Scientist: This site on a bacterial rubredoxin-like domain-containing protein mixes exposed strands and loops, hydrophobic patches and polar groups. How can an antibody cover the former patches while replacing the hydrogen bonds that polar groups make with water?

Target: MKNYQCSKCGTALQSDKTPSAFNCPKGGHHQWTDLGEVGPNNYQCKKCGLLLKSKNTPSAFNCPSGGHHQWTKL

Starting Fv: VH: EVQLVQSGAEVKKPGASVKVSCKASGYTSTSPGLHWVRQAPGQGLEWIGGIIIEDNIIVYRRKFQGRVTMTADTSTSTVYMELSSLRSEDTAVYYCARDEGKGRLDVWGQGTLVTVSS VL: DVQVTQSPSSLSASVGDRVTITCRSSQSQSDENGKIYLSWYLHKPGKAPQLLIYEASNRASGVPDRFSGSGSGTDFTLTISSLQPEDFATYYCMQNFQYYGTFGQGTKVEIK

Co-folded model of the target and the binder:
Amino acid sequence: MKNYQCSKCGTALQSDKTPSAFNCPKGGHHQWTDLGEVGPNNYQCKKCGLLLKSKNTPSAFNCPSGGHHQWTKL
Amino acid sequence: EVQLVQSGAEVKKPGASVKVSCKASGYTSTSPGLHWVRQAPGQGLEWIGGIIIEDNIIVYRRKFQGRVTMTADTSTSTVYMELSSLRSEDTAVYYCARDEGKGRLDVWGQGTLVTVSS
Amino acid sequence: DVQVTQSPSSLSASVGDRVTITCRSSQSQSDENGKIYLSWYLHKPGKAPQLLIYEASNRASGVPDRFSGSGSGTDFTLTISSLQPEDFATYYCMQNFQYYGTFGQGTKVEIK
């Protein structure tokens, strides 16, 4: 089980595999980023505001607000 | 005939957690998903999140991310929703609803009243 | 997040009246294949919500013919052709495009 986020629309979900790319709300296809394993720790990105539960510090790649995520462990 | 049977009413203090169960019973047809919806006193229906069981996809409304955890036990046909760090605003009736795979919520549980008070 | 707005917020009508409720989404609810992710629900105090319409226009099993839905894209309508006493309730539209669900704020229908 991993956390995914689309870098276009910001949609976040948990899945065992890369989610379907079809029908991004921002148009075209989703651009899913694997943020890492789901786990007990709360992290929040200071840029896009995403709050998720992760085993380790999530991947910094492809923040929807541009550039890299800035994760804070809560 | 499919029924969704939820766990009983809960009274909690602010800061506590609550875990509500939703058990499917009746016929053996596999439902592709289950959603949680709540209604606070004097308010409308509010979607909390959903689980797509066949793909094992879990989605939470942004407002609840970090406070809500949904899990499924396929061996007992039961889905759980746990809401942590409870506030008085979380006082509501919580419903589970079956999604037949087209975003239609055709079968609903009876509701579970969660009261958060000091 | 997708915004979903119903109109009106409440209305009063007599038995036999035609009632129209609208629902507007901030994003199109149609996918590239034309499938529509918009549904309508009836909710009475003390009872679980009940599905009325799915995919904008399809009546759910057991729903009377007086209920109909229409619309596409961002604009949707629920119509009750002849209001009955049991139709006193709050009505919700819901979008469920791309895993996320959003309810409208609801329309309370009062019978006079």
């Amino acid at each position: 089980m991993k956390n995914y986020q689309c870098s276009k629309c910001g949609t976040a979900l948990q899945s065992d595999k890369t989610p379907s790319a079809f029908n991004c709300p921002k148009g075209g296809h989703h651009q899913w980023t694997d943020l890492g394993e789901v786990g007990p720790n709360n992290y929040q990105c200071k840029k896009c505001g995403l709050l998720l539960k992760s085993k380790n510090t999530p991947s910094a790649f492809n923040c929807p607000s541009g550039g890299h995520h800035q994760w804070t462990k809560l | 005939e499919v029924q969704l049977v939820q766990s009983g009413a809960e009274v909690k203090k602010p800061g506590a957690s609550v875990k509500v169960s939703c058990k499917a019973s009746g016929y053996t047809s596999t439902s592709p998903g289950l959603h949680w919806v709540r209604q606070a006193p004097g308010q409308g229906l509010e979607w909390i999140g959903g689980i797509i069981i066949e793909d094992n996809i879990i989605v939470y409304r942004r407002k609840f991310q970090g406070r809500v955890t949904m899990t499924a036990d396929t061996s007992t046909s039961t889905v759980y929703m746990e809401l942590s760090s409870l506030r008085s605003e979380d006082t509501a009736v919580y419903y589970c609803a079956r999604d037949e795979g087209k975003g239609r919520l055709d079968v609903w549980g009876q509701g579970t009243l969660v009261t958060v008070s000091s | 997040d997708v915004q979903v707005t119903q109109s009106p917020s409440s209305l009063s009508a007599s038995v036999g009246d035609r009632v129209t409720i609208t629902c507007r989404s901030s994003q199109s609810q149609s996918d590239e294949n034309g499938k529509i992710y918009l549904s309508w629900y009836l909710h009475k105090p003390g009872k679980a919500p009940q599905l009325l319409i799915y995919e904008a226009s399809n009546r759910a099993s057991g729903v009377p013919d007086r209920f109909s839905g229409s619309g596409s894209g961002t604009d949707f309508t629920l119509t009750i052709s002849s209001l009955q006493p049991e139709d006193f309730a709050t009505y919700y539209c819901m979008q469920n495009f791309q895993y996320y669900g959003t309810f409208g704020q609801g329309t309370k229908v009062e019978i006079k």

Colleague: We can compare variants, though all structures and outcomes here are computed and would need testing in the laboratory. H: and L: mark the antibody's heavy and light chains, each numbered sequentially; unprefixed residues are the target's. Initially, CDR-H2 lies along L13 to D16, while the light chain reaches T11, L13 and the loop around N23.

Scientist: What does H:I58F/L:Y99M do?

Colleague: Predicted binding is much weaker than at the start. Originally, H:I58 in CDR-H2 pairs backbone to backbone with Q14, and L:Y99 in CDR-L3 rests against L13. The variant cannot be placed reliably, and neither change can be blamed separately.

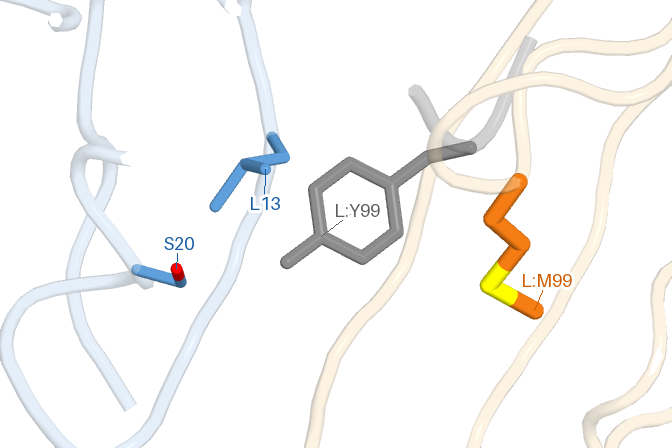
L:Y99M is overlaid on the earlier pose near L13 and S20, with the old side chain gray, the new orange and target residues blue. Each close-up shows one of several predicted models, with close polar atoms joined by dashes; a bond that most other predictions lack is treated as absent in the text.

Scientist: And H:I57T/L:Y99L?

Colleague: It scores far below the start. Both original residues touch L13, and the new contacts are uncertain. Smaller side chains may cover that leucine less well, but their effects are entangled.

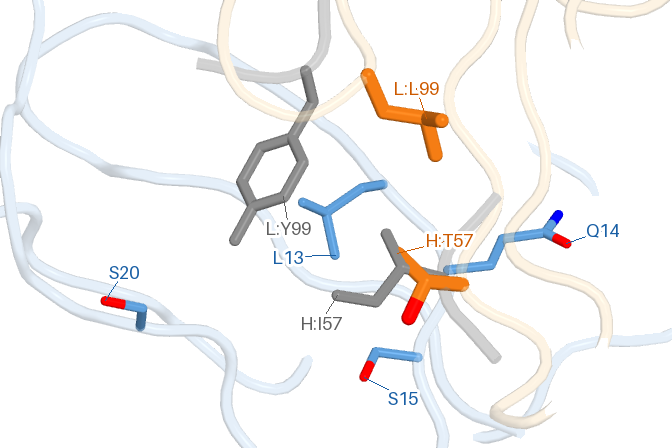
H:I57T/L:Y99L is overlaid on the earlier pose beside L13, Q14, S15 and S20.

Scientist: What about L:Q98K/L:Y100T, both in CDR-L3?

Colleague: The pair is predicted to be deleterious. L:Q98 hydrogen-bonds to H30 and the F22 backbone and touches N23, while L:Y100 meets T11. No dependable structure shows which contacts survive.

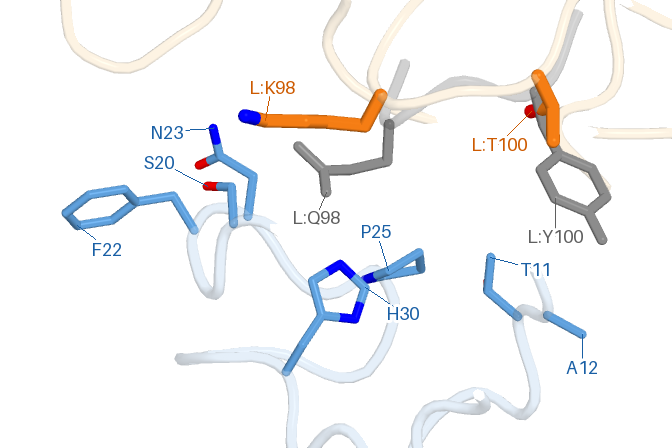
L:Q98K/L:Y100T appears with T11, F22, N23 and H30.

Scientist: How does L:Q27Y fare in CDR-L1?

Colleague: It is predicted to be neutral. Tyrosine lies against P25 as glutamine does, and the start remains the current lead.

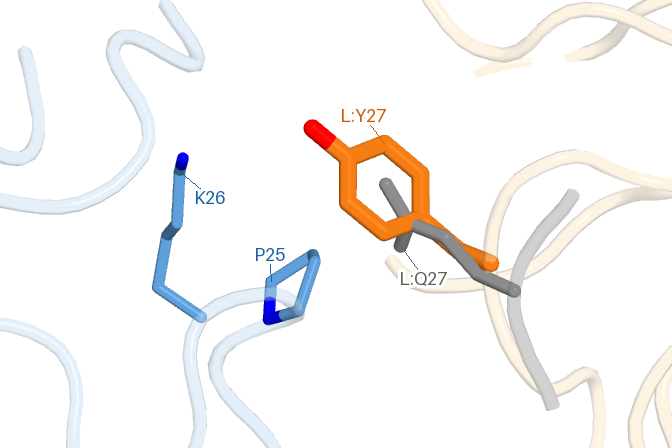
L:Q27Y appears beside P25 and K26.

Scientist: What happens with H:I58K/H:V59F?

Colleague: The modelled interaction gets much weaker. These neighbours originally supply the Q14 backbone bond and an L13 contact. Added charge or bulk might disturb the strand pairing, though the variant's placement is unresolved.

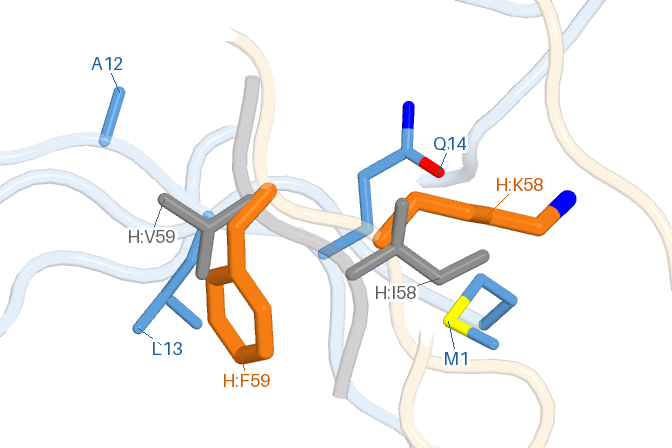
H:I58K/H:V59F is overlaid on the earlier pose near M1, L13 and Q14.

Scientist: And H:N56I, in the same loop?

Colleague: It scores far below the current lead. Asparagine touches and hydrogen-bonds to D16. The new arrangement is unclear, but isoleucine's side chain cannot donate a hydrogen bond, which plausibly makes it a poor neighbour for aspartate.

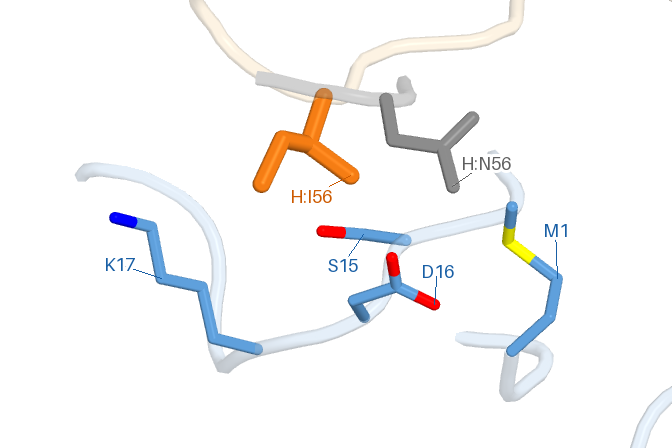
H:N56I is overlaid on the earlier pose near M1 and D16.

Scientist: What does L:Q98M do?

Colleague: Predicted binding is weaker. Methionine keeps roughly glutamine's length but lacks the amide that bonds to F22 and H30. That loss may matter, although no trustworthy pose confirms it.

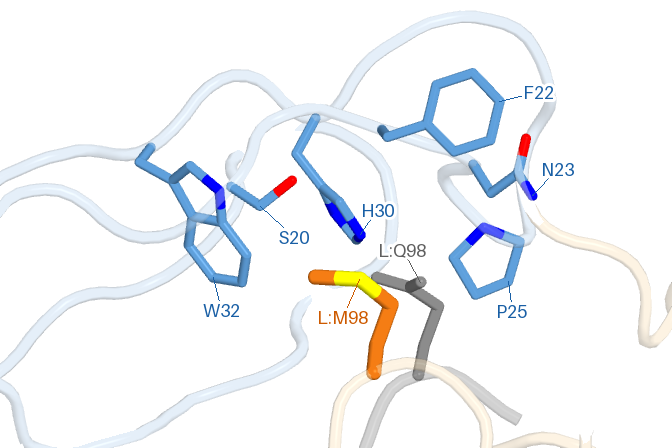
L:Q98M appears with F22, N23 and H30.

Scientist: And L:Q98E?

Colleague: This change is predicted to be deleterious, with uncertain contacts. Glutamate keeps glutamine's shape but gains a charge and loses the donor group, so shape alone seems insufficient beside F22 and H30.

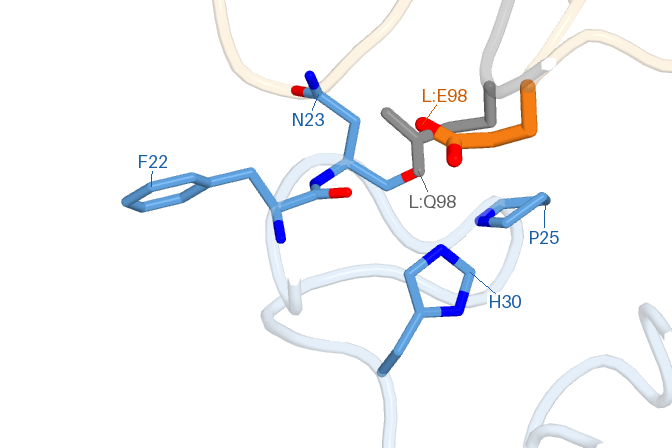
L:Q98E appears with F22, N23, P25 and H30.

Scientist: How about H:I58S?

Colleague: It scores below the current lead. Serine could in principle keep the backbone bond to Q14, yet the variant has no clear binding arrangement. Perhaps isoleucine's branched, hydrophobic side chain helps hold the strand in place.

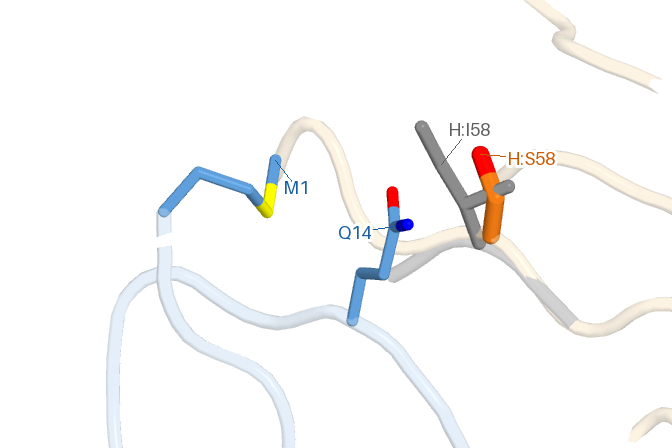
H:I58S is overlaid on the earlier pose beside M1 and Q14.

Scientist: And H:I58E?

Colleague: Predicted binding is far weaker, and the fate of the Q14 bond is unknown. Together with serine, this suggests that the position prefers a nonpolar side chain even though its hydrogen bond uses the backbone.

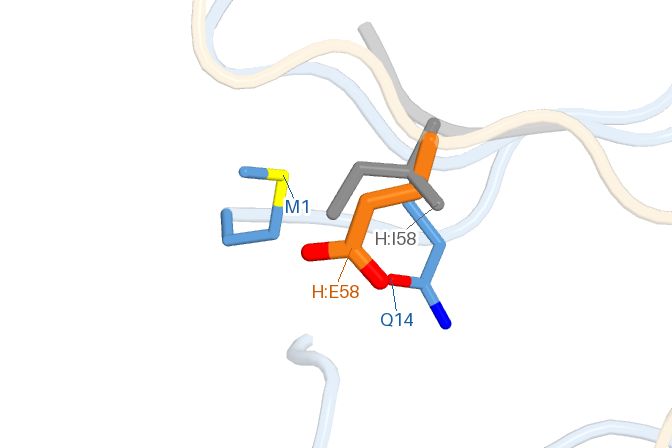
H:I58E is overlaid on the earlier pose beside M1 and Q14.

Scientist: What about L:Q98S?

Colleague: It is predicted to be beneficial and becomes the current lead. Serine keeps the H30 hydrogen bond, bonds to the backbone of N23 instead of F22, and touches P25. Nearby, L:Y37 and the L:F97 backbone gain bonds to N23, while L:E32 loses its own, and L:Y99 gains one to the S20 backbone. A short polar side chain may let the loops settle together better than glutamine, methionine or glutamate does.

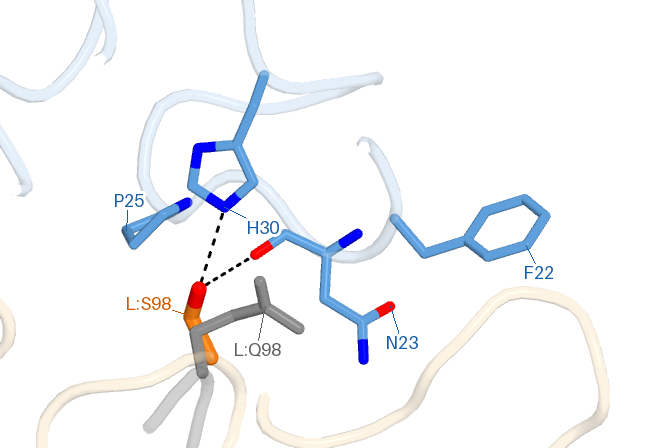
L:Q98S appears with F22, N23, P25 and H30.

Scientist: On that background, what does H:I57T/L:Q27Y do?

Colleague: The modelled interaction gets stronger, and both changes carry forward. H:T57 keeps the L13 contact and now touches and hydrogen-bonds to S15, which suits threonine's methyl and hydroxyl groups. L:Y27 keeps P25 and adds contact and a hydrogen bond with K26. Meanwhile, H:D55 gains a backbone pairing with D16 and a salt bridge to K17. Neither change is isolated on this background, so the credit belongs to the pair.

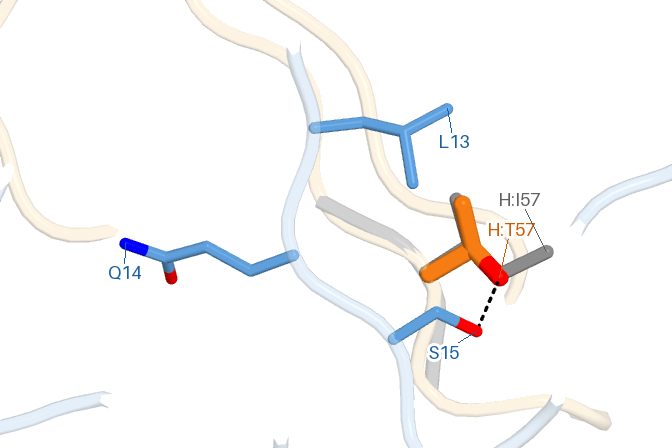
H:I57T appears beside L13, Q14 and S15.

Scientist: How does L:Y99F fare?

Colleague: It scores far below the current lead. By now the tyrosine nestles against L13, P19 and W32 and bonds to the S20 backbone. Phenylalanine holds no lasting contact, and the H:D55 salt bridge disappears too. The hydroxyl probably anchors the ring against this hydrophobic patch.

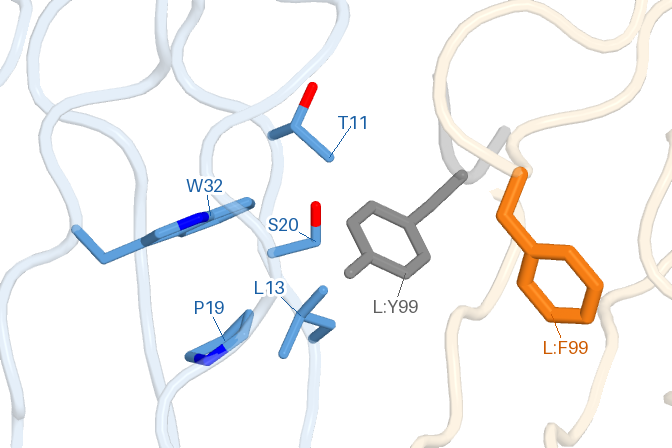
L:Y99F appears with L13, P19, S20 and W32.

Scientist: And H:D55I in CDR-H2?

Colleague: Predicted binding is much weaker. Aspartate pairs with the D16 backbone and complements K17's positive charge. Isoleucine cannot form that salt bridge, a likely cost, though its own position is uncertain.

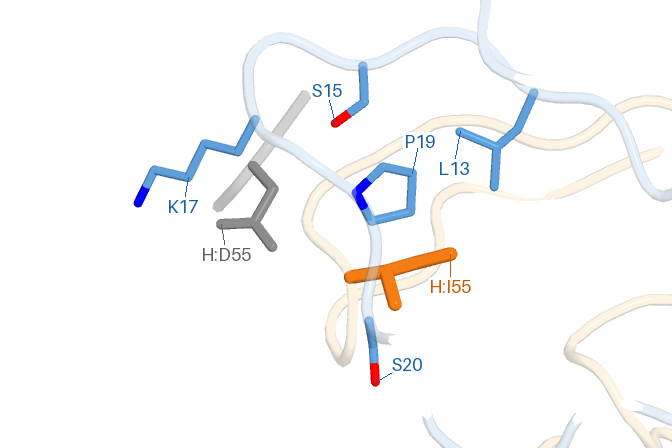
H:D55I is overlaid on the earlier pose near S15, K17 and P19.

Scientist: What happens with L:Y100L?

Colleague: It scores above the current lead and replaces it. The tyrosine no longer touches the target consistently, whereas leucine restores contact with T11, although L:Y27 stops resting against K26. A smaller aliphatic group may fit better beside T11.

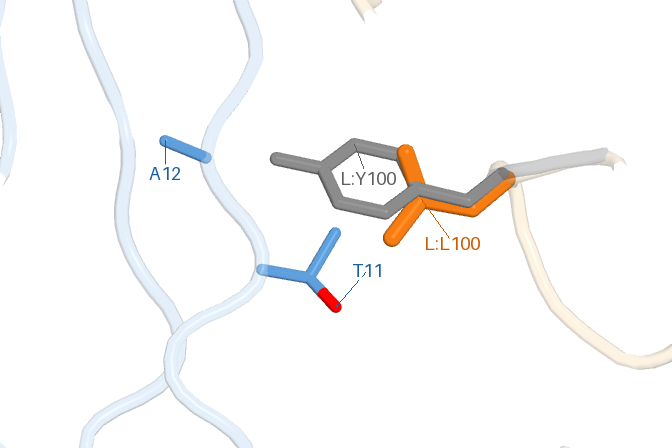
L:Y100L appears beside T11 and A12.

Scientist: And H:T57S?

Colleague: The modelled interaction gets weaker. Serine retains the S15 hydrogen bond but loses the close fit against L13 and S15. The H:D55 backbone bond to D16 and an H:I58 contact with M1 also go, suggesting that threonine's methyl helps seat the whole segment.

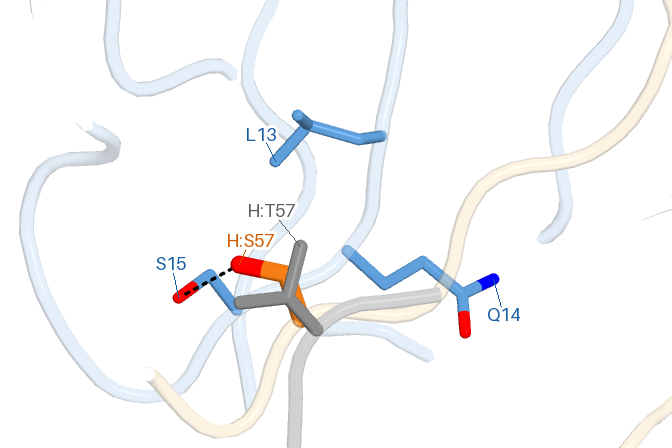
H:T57S appears with L13, Q14 and S15.

Scientist: What about H:S29F in CDR-H1?

Colleague: It is predicted to be neutral and is not kept. Neither residue makes persistent contact with the target, so the ring apparently has nothing to engage.

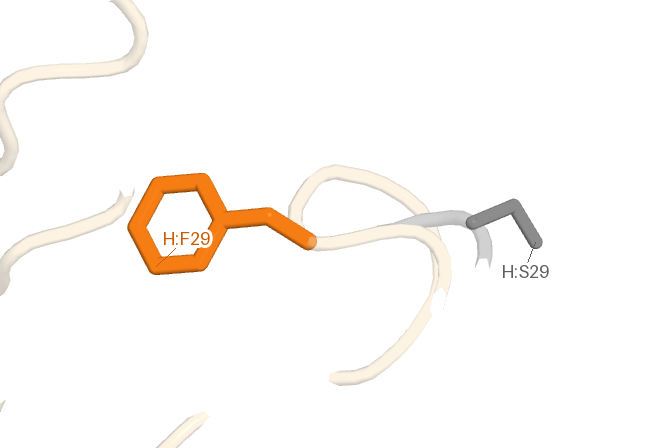
H:S29F is shown with the old binder overlaid on the new pose and no target residue near enough to draw.

Scientist: And L:Y99H?

Colleague: That is predicted to be strongly deleterious. Histidine only grazes S20, losing tyrosine's hydrogen bond and its contacts with L13, P19 and W32. A new H:D55 contact with K17 and an H:G66 backbone bond to K53 do not compensate. As with phenylalanine, a ring without tyrosine's projecting hydroxyl seems inadequate.

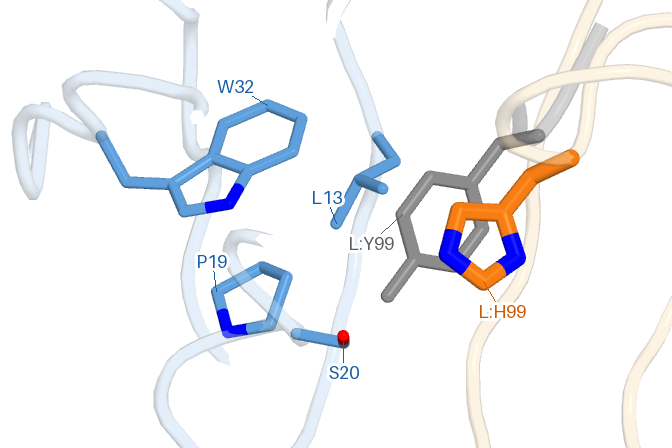
L:Y99H appears with L13, P19, S20 and W32.

Scientist: Which design comes out best overall?

Colleague: The one carrying H:I57T/L:Q27Y/L:Q98S/L:Y100L. Its predicted binding is much stronger than the start's, and its interface is modelled with confidence.

Final Fv: VH: EVQLVQSGAEVKKPGASVKVSCKASGYTSTSPGLHWVRQAPGQGLEWIGGIIIEDNTIVYRRKFQGRVTMTADTSTSTVYMELSSLRSEDTAVYYCARDEGKGRLDVWGQGTLVTVSS VL: DVQVTQSPSSLSASVGDRVTITCRSSYSQSDENGKIYLSWYLHKPGKAPQLLIYEASNRASGVPDRFSGSGSGTDFTLTISSLQPEDFATYYCMQNFSYLGTFGQGTKVEIK

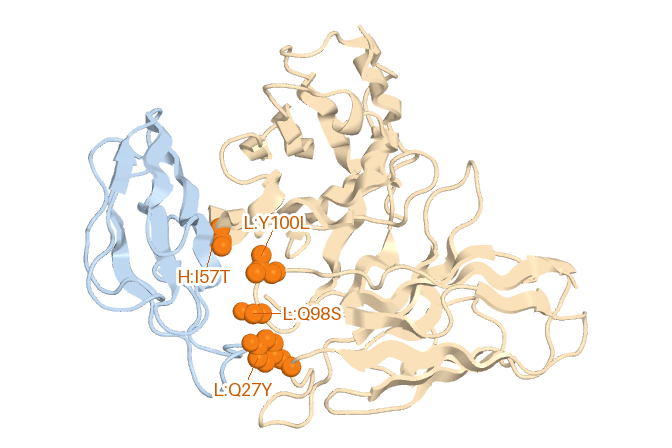
The final complex shows the target in pale blue, the binder in pale orange and side chains differing from the start as orange spheres.

Scientist: So what does this target want from a binder?

Colleague: In CDR-H2, the predictions favor backbone pairing with Q14 and D16, supported by an acidic H:D55 for K17, a hydrogen-bonding H:N56 for D16, and H:T57 offering both methyl and hydroxyl to L13 and S15. Branched, hydrophobic H:I58 and H:V59 cover M1 and L13, though the valine is never varied alone.

In the light chain, they favor L:Y99 spanning L13, P19, W32 and the S20 backbone, a small polar L:S98 by N23 and H30, and an aliphatic L:L100 on T11. L:Y27 covers P25, with its separate benefit unproven. They argue against other rings in place of L:Y99, long side chains at L:S98, polar replacements for H:I58, trimming H:T57, and hydrophobic replacements for H:D55 or H:N56.